# Substitutions in a minibinder against a DUF4148 domain-containing protein

The target is a DUF4148 domain-containing protein, or possibly one domain of it: MKTSLIAAAALALVTSAAMAQTPAAPAAPVTAQSTVQRDVNQQQRIENGLQSGKITTREAGLLERDEAKVDKLQAKDLKDGKLSAGERRELRAAQNQASRDIKTAENNGVNGNPLSASSQRMQADVQRNVNQEKRIENGLQTGALTKREAGRLEAGQAHVDRTEARAAADGHVSAGEQKHVQRAENQQSARIHRAKTHGTTAG

The starting binder is: MSVEYSPSEAREYIKQAEDIYDIFRRHGIEGDAVDGLRASIERLKSEDLSKPIRIPADEAIEAYRLQNVAEALMDKPP

Predicted structure:
Amino acid sequence: MKTSLIAAAALALVTSAAMAQTPAAPAAPVTAQSTVQRDVNQQQRIENGLQSGKITTREAGLLERDEAKVDKLQAKDLKDGKLSAGERRELRAAQNQASRDIKTAENNGVNGNPLSASSQRMQADVQRNVNQEKRIENGLQTGALTKREAGRLEAGQAHVDRTEARAAADGHVSAGEQKHVQRAENQQSARIHRAKTHGTTAG
Amino acid sequence: MSVEYSPSEAREYIKQAEDIYDIFRRHGIEGDAVDGLRASIERLKSEDLSKPIRIPADEAIEAYRLQNVAEALMDKPP
């Protein structure tokens, strides 16, 4: 009997409303935090697609290649702790492309089996991506992480995403591949924790 | 179905499962899933860890799911 006791943090779903006839509010600035929040949202969409079957395990692997490119770009662009206007534009463009690819996978009529072992392994892996990006976003929001530190942590996210993409490349995530992915996730989780606590576990 | 874990893989698995369980305990999280994790840890620790062991695939998948729940709590105070 499955009993799921998840203490869900209330995540406000922001639905975009097109407001014809009114002046559009200025677009929110692209910041380090907002690009990480967008990573959170995109990883959540991939996980939701796996859970519903709208995104196959193989498609999730392809989408994680897109996410790895975004994360790598974030790492490069936040290297000095700043985002120039050009860097903000390039991050927005990369995240927009990843969003379009997710939408295509969700809507192309190719369905996976969310109960298969491969799908459940990939669901767990992608949910871990969501958690790690949320931890990085929270660190930026609270000041526990500098922008430079977040950039370095996004390099780690790129590695995890690529590892997941390789694991799912043929549409199957074997137990051995899962062990490898989860080791990468454990290492990244520890890096995030150390950065957010500056090497201490008690405050 | 069960999957073979080498001695080093099994020690890693058990360590991670114990870390998950400790997070749940610190936050006062109880329930059947947490009890099942504890029972899994106890059973695996009774194995001869100098040799490869076998872990049911569905048990490992559940542990990965619980890892995600624990990780959402990891940076929060209890």

None of these binders has been made or assayed; every structure and outcome is a computed prediction.

Step 1. The starting design, the first incumbent, receives Y5F and A63V. Y5, on the binder's first strand, rests against target K179, while A63 in helix 3 has no lasting target contact. Predicted binding is essentially unchanged, and neither substitution is kept. F5 still lies against K179, suggesting that the tyrosine hydroxyl is dispensable, and binder M74 picks up a contact with target R135.

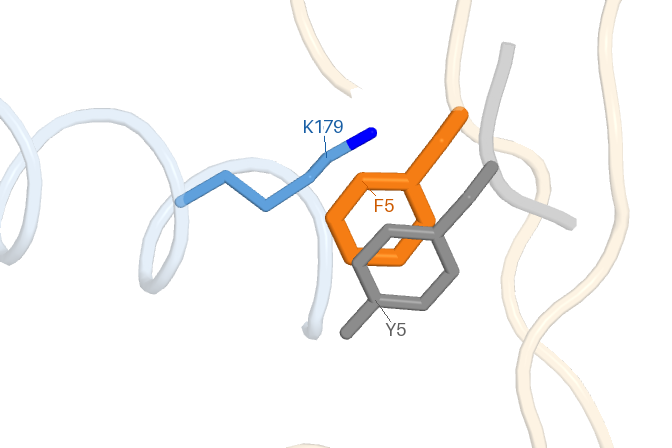
Y5F beside target K179, with the old side chain gray, the new one orange and the target blue. Here and below, any dashes link polar atoms that lie close in one sampled model; some don't hold up in repeat predictions, and the text doesn't count them.

Step 2. V3F and Y5F change two strand residues that touch target A175 and K179, respectively. The modelled interface deteriorates, so the starting design stays. The variant cannot be placed reliably on the target. Since F5 is tolerated in step 1, one possibility is that a ring is too bulky for the space V3 occupies.

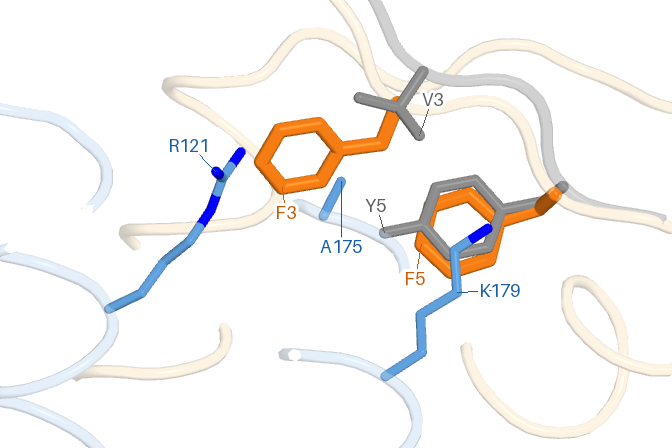
V3F and Y5F overlaid on the incumbent's pose, near target R121, A175 and K179.

Step 3. R65W replaces a helix 3 residue with no regular target partner. D75S replaces a loop aspartate that forms salt bridges with target R135 and K196 and a hydrogen bond with H193. The pair is predicted to weaken binding and is dropped. No dependable pose emerges, but removing a negative charge from between two basic residues is a plausible cost.

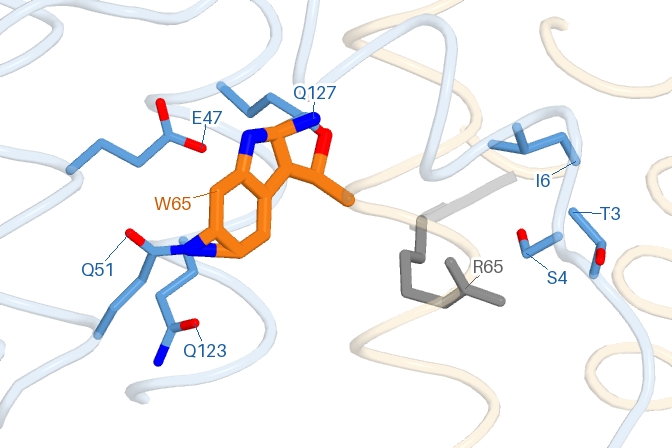
R65W, with target residues including I6, Q123 and Q127.

Step 4. Y5F now comes with E9A in helix 1. Both original residues lie against target K179, and E9 also pairs with its charge. Predicted binding weakens, leaving the incumbent in place. The variant's position is uncertain, but alanine cannot form the salt bridge, which makes it the likelier cause.

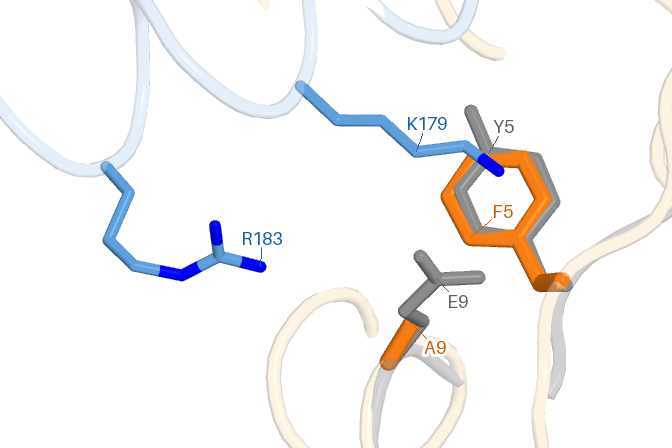
E9A and Y5F superimposed on the incumbent's pose, beside target K179 and R183.

Step 5. E4Q alters a strand residue whose backbone hydrogen-bonds to target K179, and D75L alters the partner of target R135, H193 and K196. The modelled interface deteriorates, and both are discarded. There is no trustworthy pose to inspect. Glutamine can offer the same backbone bond, whereas leucine cannot imitate a carboxylate, so suspicion falls on D75L.

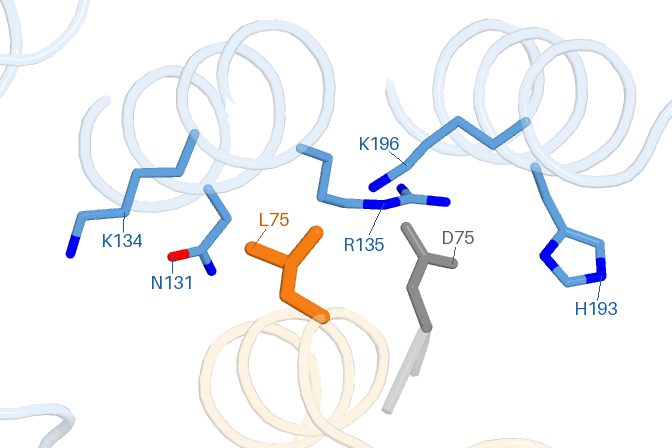
D75L laid onto the incumbent's pose, near target R135, H193 and K196.

Step 6. Y5F is combined with V69N in helix 3, where the valine touches target I6; Y5, as before, contacts target K179. The modelled interface improves, and this variant becomes the incumbent. F5 retains its contact, while N69 has no steady partner. The binder shifts, bringing its I61 against target R121 and its R65 against target A124, with a hydrogen bond from R65 to the target's Q120 backbone. Binder N68 loses its bond to the backbone of target R128. Releasing I6 may let helix 3 settle better, although V69N is never tried alone.

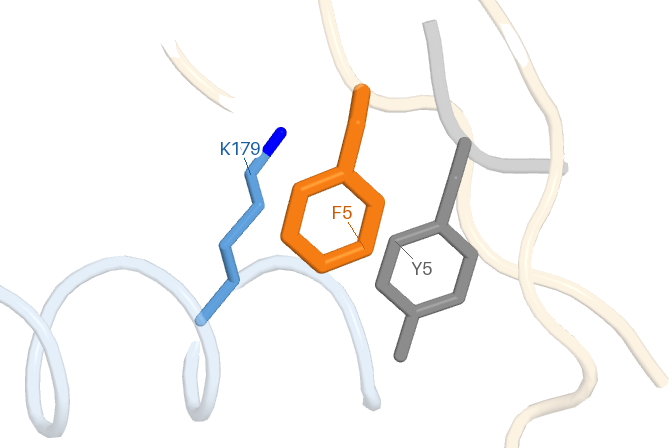
Y5F next to target K179.

Step 7. F5L exchanges the ring lying on target K179 for a branched side chain, and A57L enlarges a helix 3 residue that only grazes target R121 and A175. Predicted binding weakens sharply, so neither is adopted. With no reliable pose, contacts cannot explain the result. Losing the flat ring and pushing a hydrophobic group toward an arginine are both candidates.

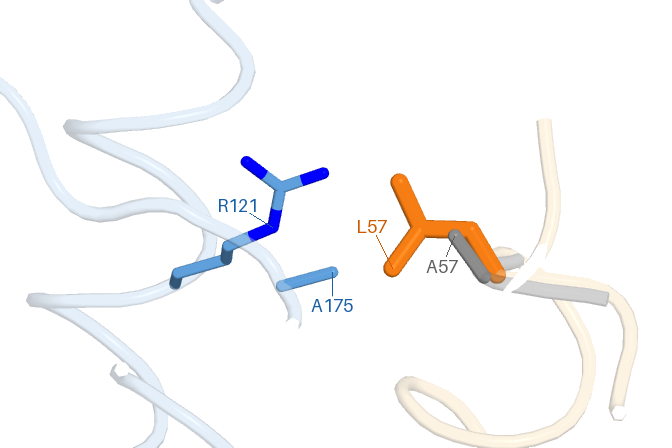
A57L overlaid on the incumbent's pose, with target R121 and A175.

Step 8. M74G and D75H act at the end of helix 3. M74 leans on target H193, and D75 engages that histidine along with target R135 and K196. The modelled interface deteriorates greatly, and the incumbent stands. The variant finds no convincing placement. Glycine may fray the helix as well as remove packing, and histidine lacks the aspartate's negative charge.

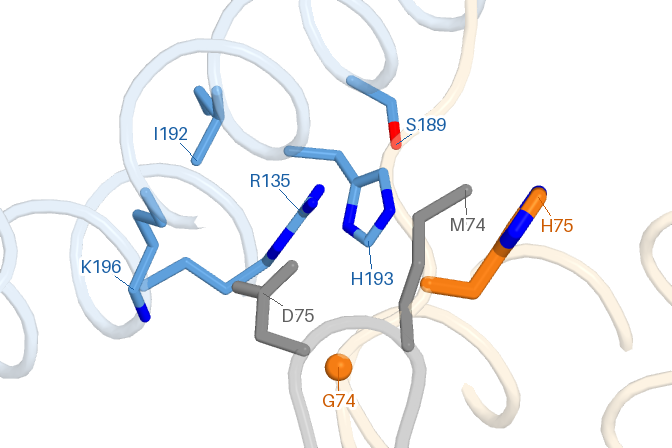
M74G and D75H on the incumbent's pose, with target residues including R135, H193 and K196.

Step 9. D19S changes a helix 1 residue without a steady target contact, and A57E changes the alanine at the edge of target R121 and A175. Together they are predicted to strengthen binding, and both carry forward. E57 forms a salt bridge with R121, while S19 stays unengaged. Binder N68 regains its bond to the backbone of target R128, and binder E71 settles against target R128 and N131, although binder I61 and R65 lose some contacts. The new charge pair is the most visible explanation, but D19S could contribute.

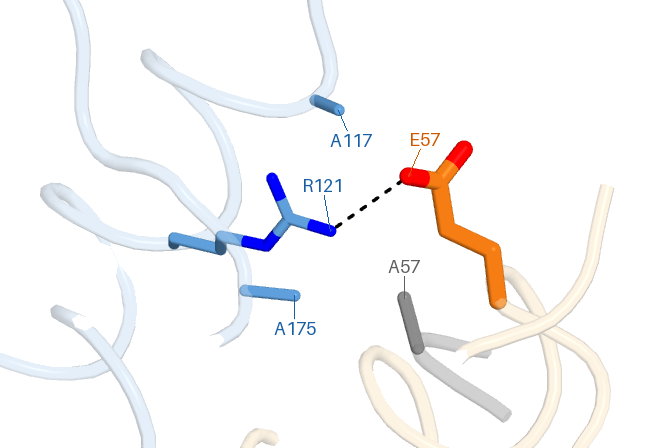
A57E with target A117, R121 and A175.

Step 10. E62A and M74I both fall in helix 3. E62 has no persistent target partner, and M74 now rests on target R135. The modelled interface improves, giving a new incumbent. A62 remains out of contact and I74 touches the same arginine, so the contacts do not account for the gain.

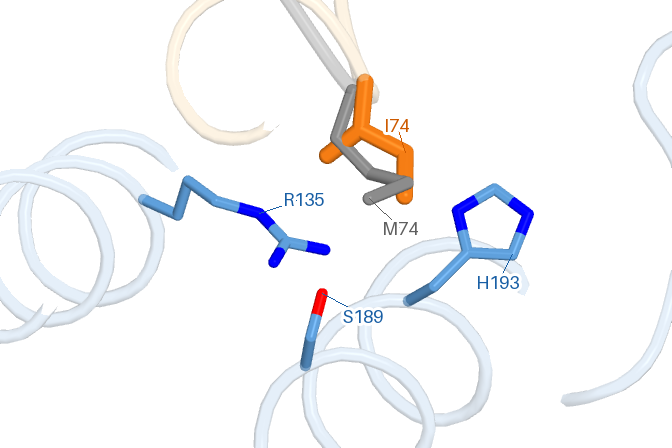
M74I near target R135, S189 and H193.

Step 11. I74Q makes the residue against target R135 polar, while D75L makes the partner of target R135, H193 and K196 hydrophobic. A large weakening of binding is predicted, and the pair is rejected. The complex is too uncertain to read, but the result fits the earlier losses that accompany removal of D75.

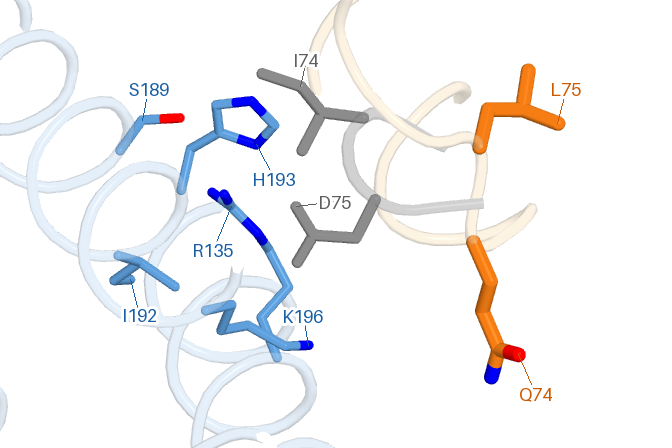
I74Q and D75L superimposed on the incumbent's pose, near target R135, H193 and K196.

Step 12. F5D replaces the ring on target K179, and N68W replaces a well-connected helix 3 residue. N68 hydrogen-bonds to the backbone of target A124 and R128, nestles against both and Q127, and bonds through its own backbone to target N131. The modelled interface deteriorates severely, and neither is kept. D5 forms a salt bridge with K179, but binder E4 and E9 lose their bonds to that lysine. W68 touches Q127 and R128 with none of the asparagine's hydrogen bonds. Gains elsewhere, including a bond from binder Q16 to target N186, apparently cannot compensate.

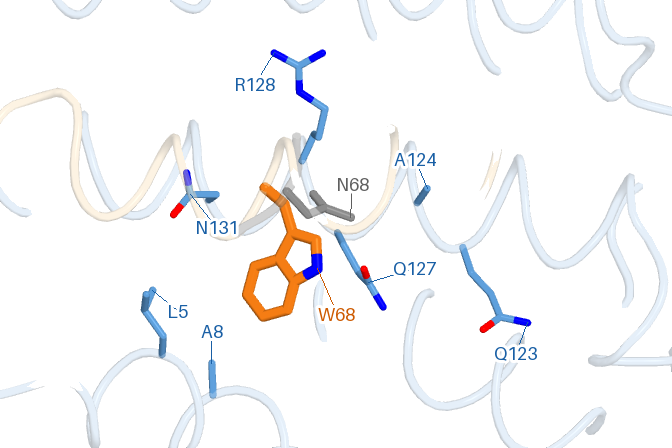
N68W among target residues including A124, Q127, R128 and N131.

Step 13. Q67D and A72D add two acids to helix 3, where Q67 lies along target R128 and A72 just brushes target N131. They are predicted to weaken binding greatly, so the incumbent remains. D67 gains a salt bridge with R128, binder I74 reaches target H193, and D72 has no stable partner. These contacts do not explain the loss. Aspartate is a poor helix former, and repulsion from binder E71 and D75 may add strain.

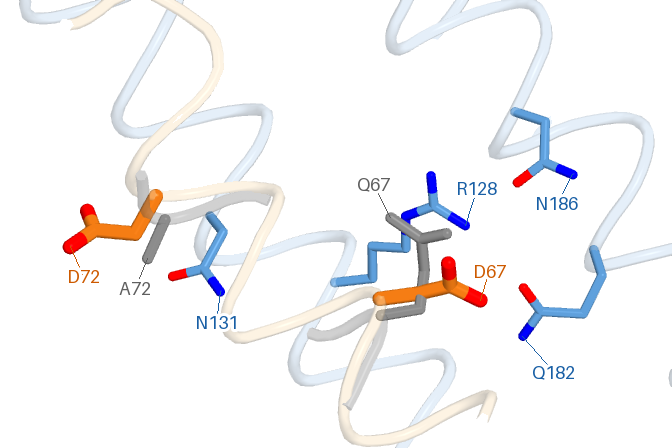
Q67D and A72D with target R128, N131, Q182 and N186.

Step 14. R65T replaces an arginine that now hydrogen-bonds to target Q123, and N68Y replaces the asparagine bonded to the backbone of target A124 and R128. The outcome is a steep deterioration of the modelled interface, and both are dropped. In a shifted pose, T65 scarcely reaches A124, binder I61 leaves target A117, and binder E57 meets target A175. Y68 still touches target Q127 and R128 but, like tryptophan, loses both bonds to the target's backbone. The small amide probably supplies a geometry that rings cannot.

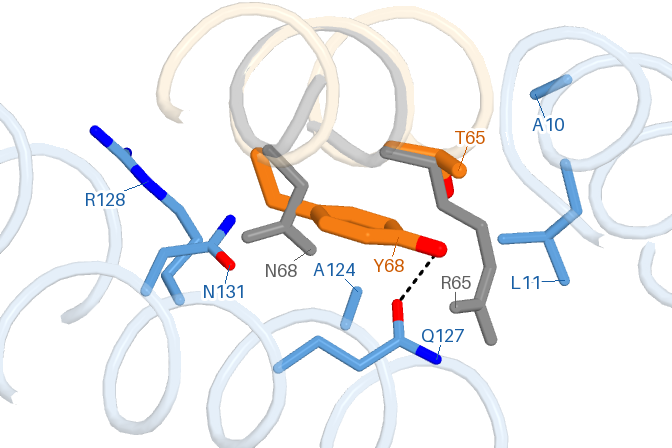
R65T and N68Y near target A124, Q127, R128 and N131, with the earlier binder laid onto the new pose.

Step 15. E9D shortens the acid paired with target K179, and D75E lengthens the one held by target R135, H193 and K196. Predicted binding weakens markedly, and the incumbent is retained. The salt bridges of both positions survive, but E75 lacks the hydrogen bond to H193. Binder N68 and E71 also lose hydrogen bonds to target R128 and Q132, respectively, while binder Q67 gains one to target Q182. Because charge is conserved, side-chain length seems to matter at one or both positions.

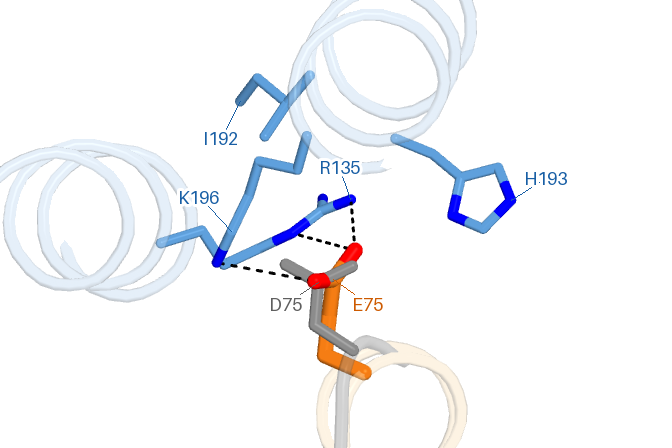
D75E beside target R135, I192, H193 and K196.

Step 16. R65Q changes the hydrogen-bond partner of target Q123, and A72M extends the alanine that lightly touches target N131. The pair is predicted to strengthen binding and joins the incumbent. Q65 only skims target Q120 and A124, while M72 lies across target N131 and K134. The pose shifts, adding hydrogen bonds from binder Q67 and N68 to target Q182 and N131, respectively, and bringing binder I74 against target H193. Flexible methionine may fill unused space while the smaller Q65 lets the helix adjust, but their effects cannot be separated.

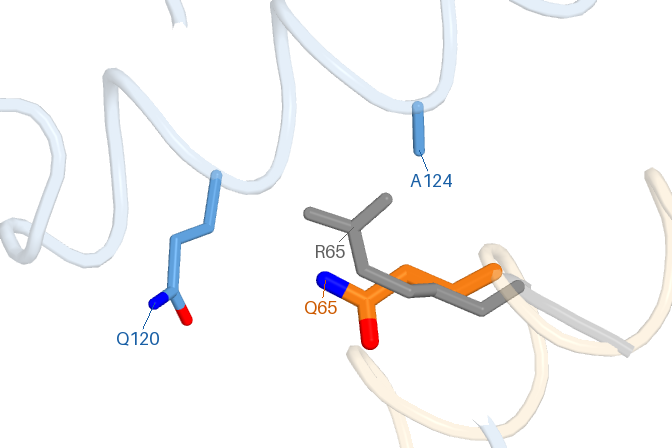
R65Q near target Q120 and A124, with the earlier binder overlaid on the new pose.

Step 17. A33Q in helix 2 and K76F in the loop after helix 3 replace residues with no consistent target contact. The modelled interface deteriorates, and neither carries forward. Q33 reaches target I6 and F76 meets target N138. As the pose moves, binder M72 and D75 press on target R135, but binder N68 loses hydrogen bonds to target R128 and N131, and binder E71 loses its packing against R128. The peripheral contacts seem to come at the expense of central ones.

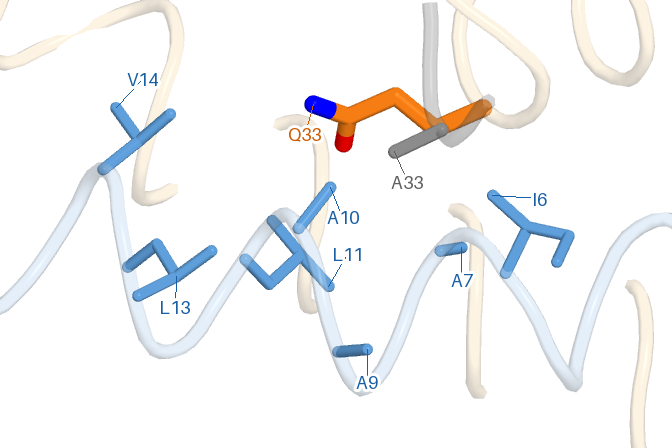
A33Q with target residues including I6, A7, A10 and L11.

Step 18. N69Y puts a ring at a helix 3 position with no steady partner, and D75Q puts a neutral amide in place of the acid that engages target R135, H193 and K196. Binding is predicted to weaken substantially, and the incumbent holds. No reliable pose is available. Loss of the D75 salt bridges is again a reasonable inference, though the bulky tyrosine may also interfere.

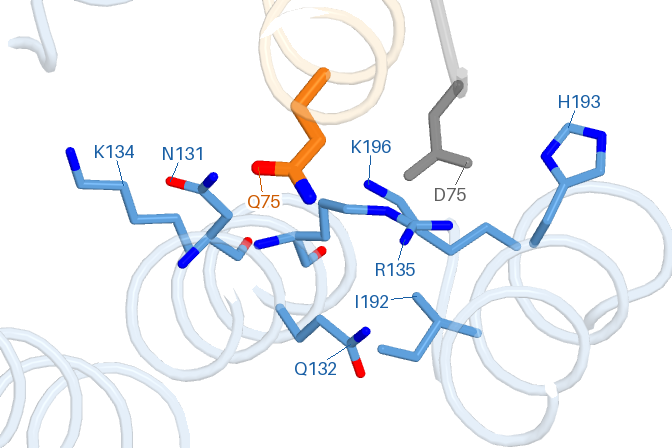
D75Q laid onto the incumbent's pose, with target residues including R135, H193 and K196.

The best design overall comes from step 16. It carries Y5F, D19S, A57E, E62A, R65Q, V69N, A72M and M74I, and its interface is modelled with confidence and predicted to be far better than the starting one.

Its sequence is: MSVEFSPSEAREYIKQAESIYDIFRRHGIEGDAVDGLRASIERLKSEDLSKPIRIPEDEAIAAYQLQNNAEMLIDKPP

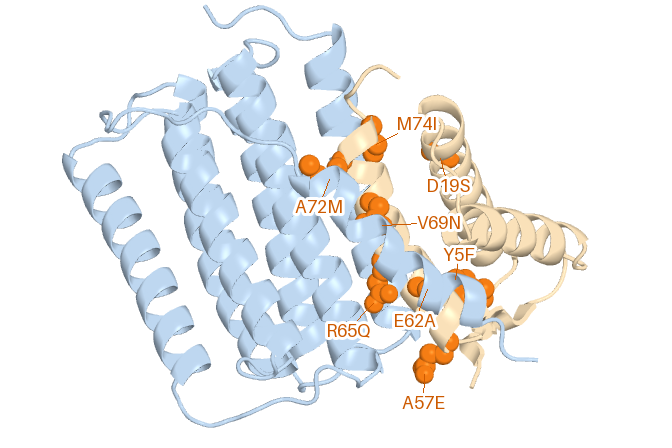
The whole final complex, with the target pale blue, the binder pale orange and side chains that differ from the start as orange spheres.

The predictions favor a binder that meets this target's basic, helical surface with carefully placed acids. Binder E57 pairs with target R121, E71 with target R128 and R135, D75 with target R135 and K196, E9 with target K179, and E12 with target R183. Aspartate at 75 has the most support, since every variant replacing it fares worse, although each also carries a second substitution. E12 and E71 are never varied, so their importance is inferred from contacts alone.

Between these charges, the models favor a small amide at binder position 68, where asparagine hydrogen-bonds to the target's backbone. Nonpolar and aromatic side chains supply the packing: binder F5 on target K179, I61 on target A117 and R121, Y64 on target Q178 and Q182, M72 on target N131 and K134, and I74 on target R135 and H193.

With the caution that all substitutions come in pairs, the predictions argue against rings at binder positions 3 and 68, leucine or aspartate at 5, extra aspartates at 67 and 72, and neutralizing or resizing the acids at 9 and 75. An added salt bridge or peripheral contact is no assurance of a predicted gain, and the favored design keeps the network around binder N68, E71 and D75 intact.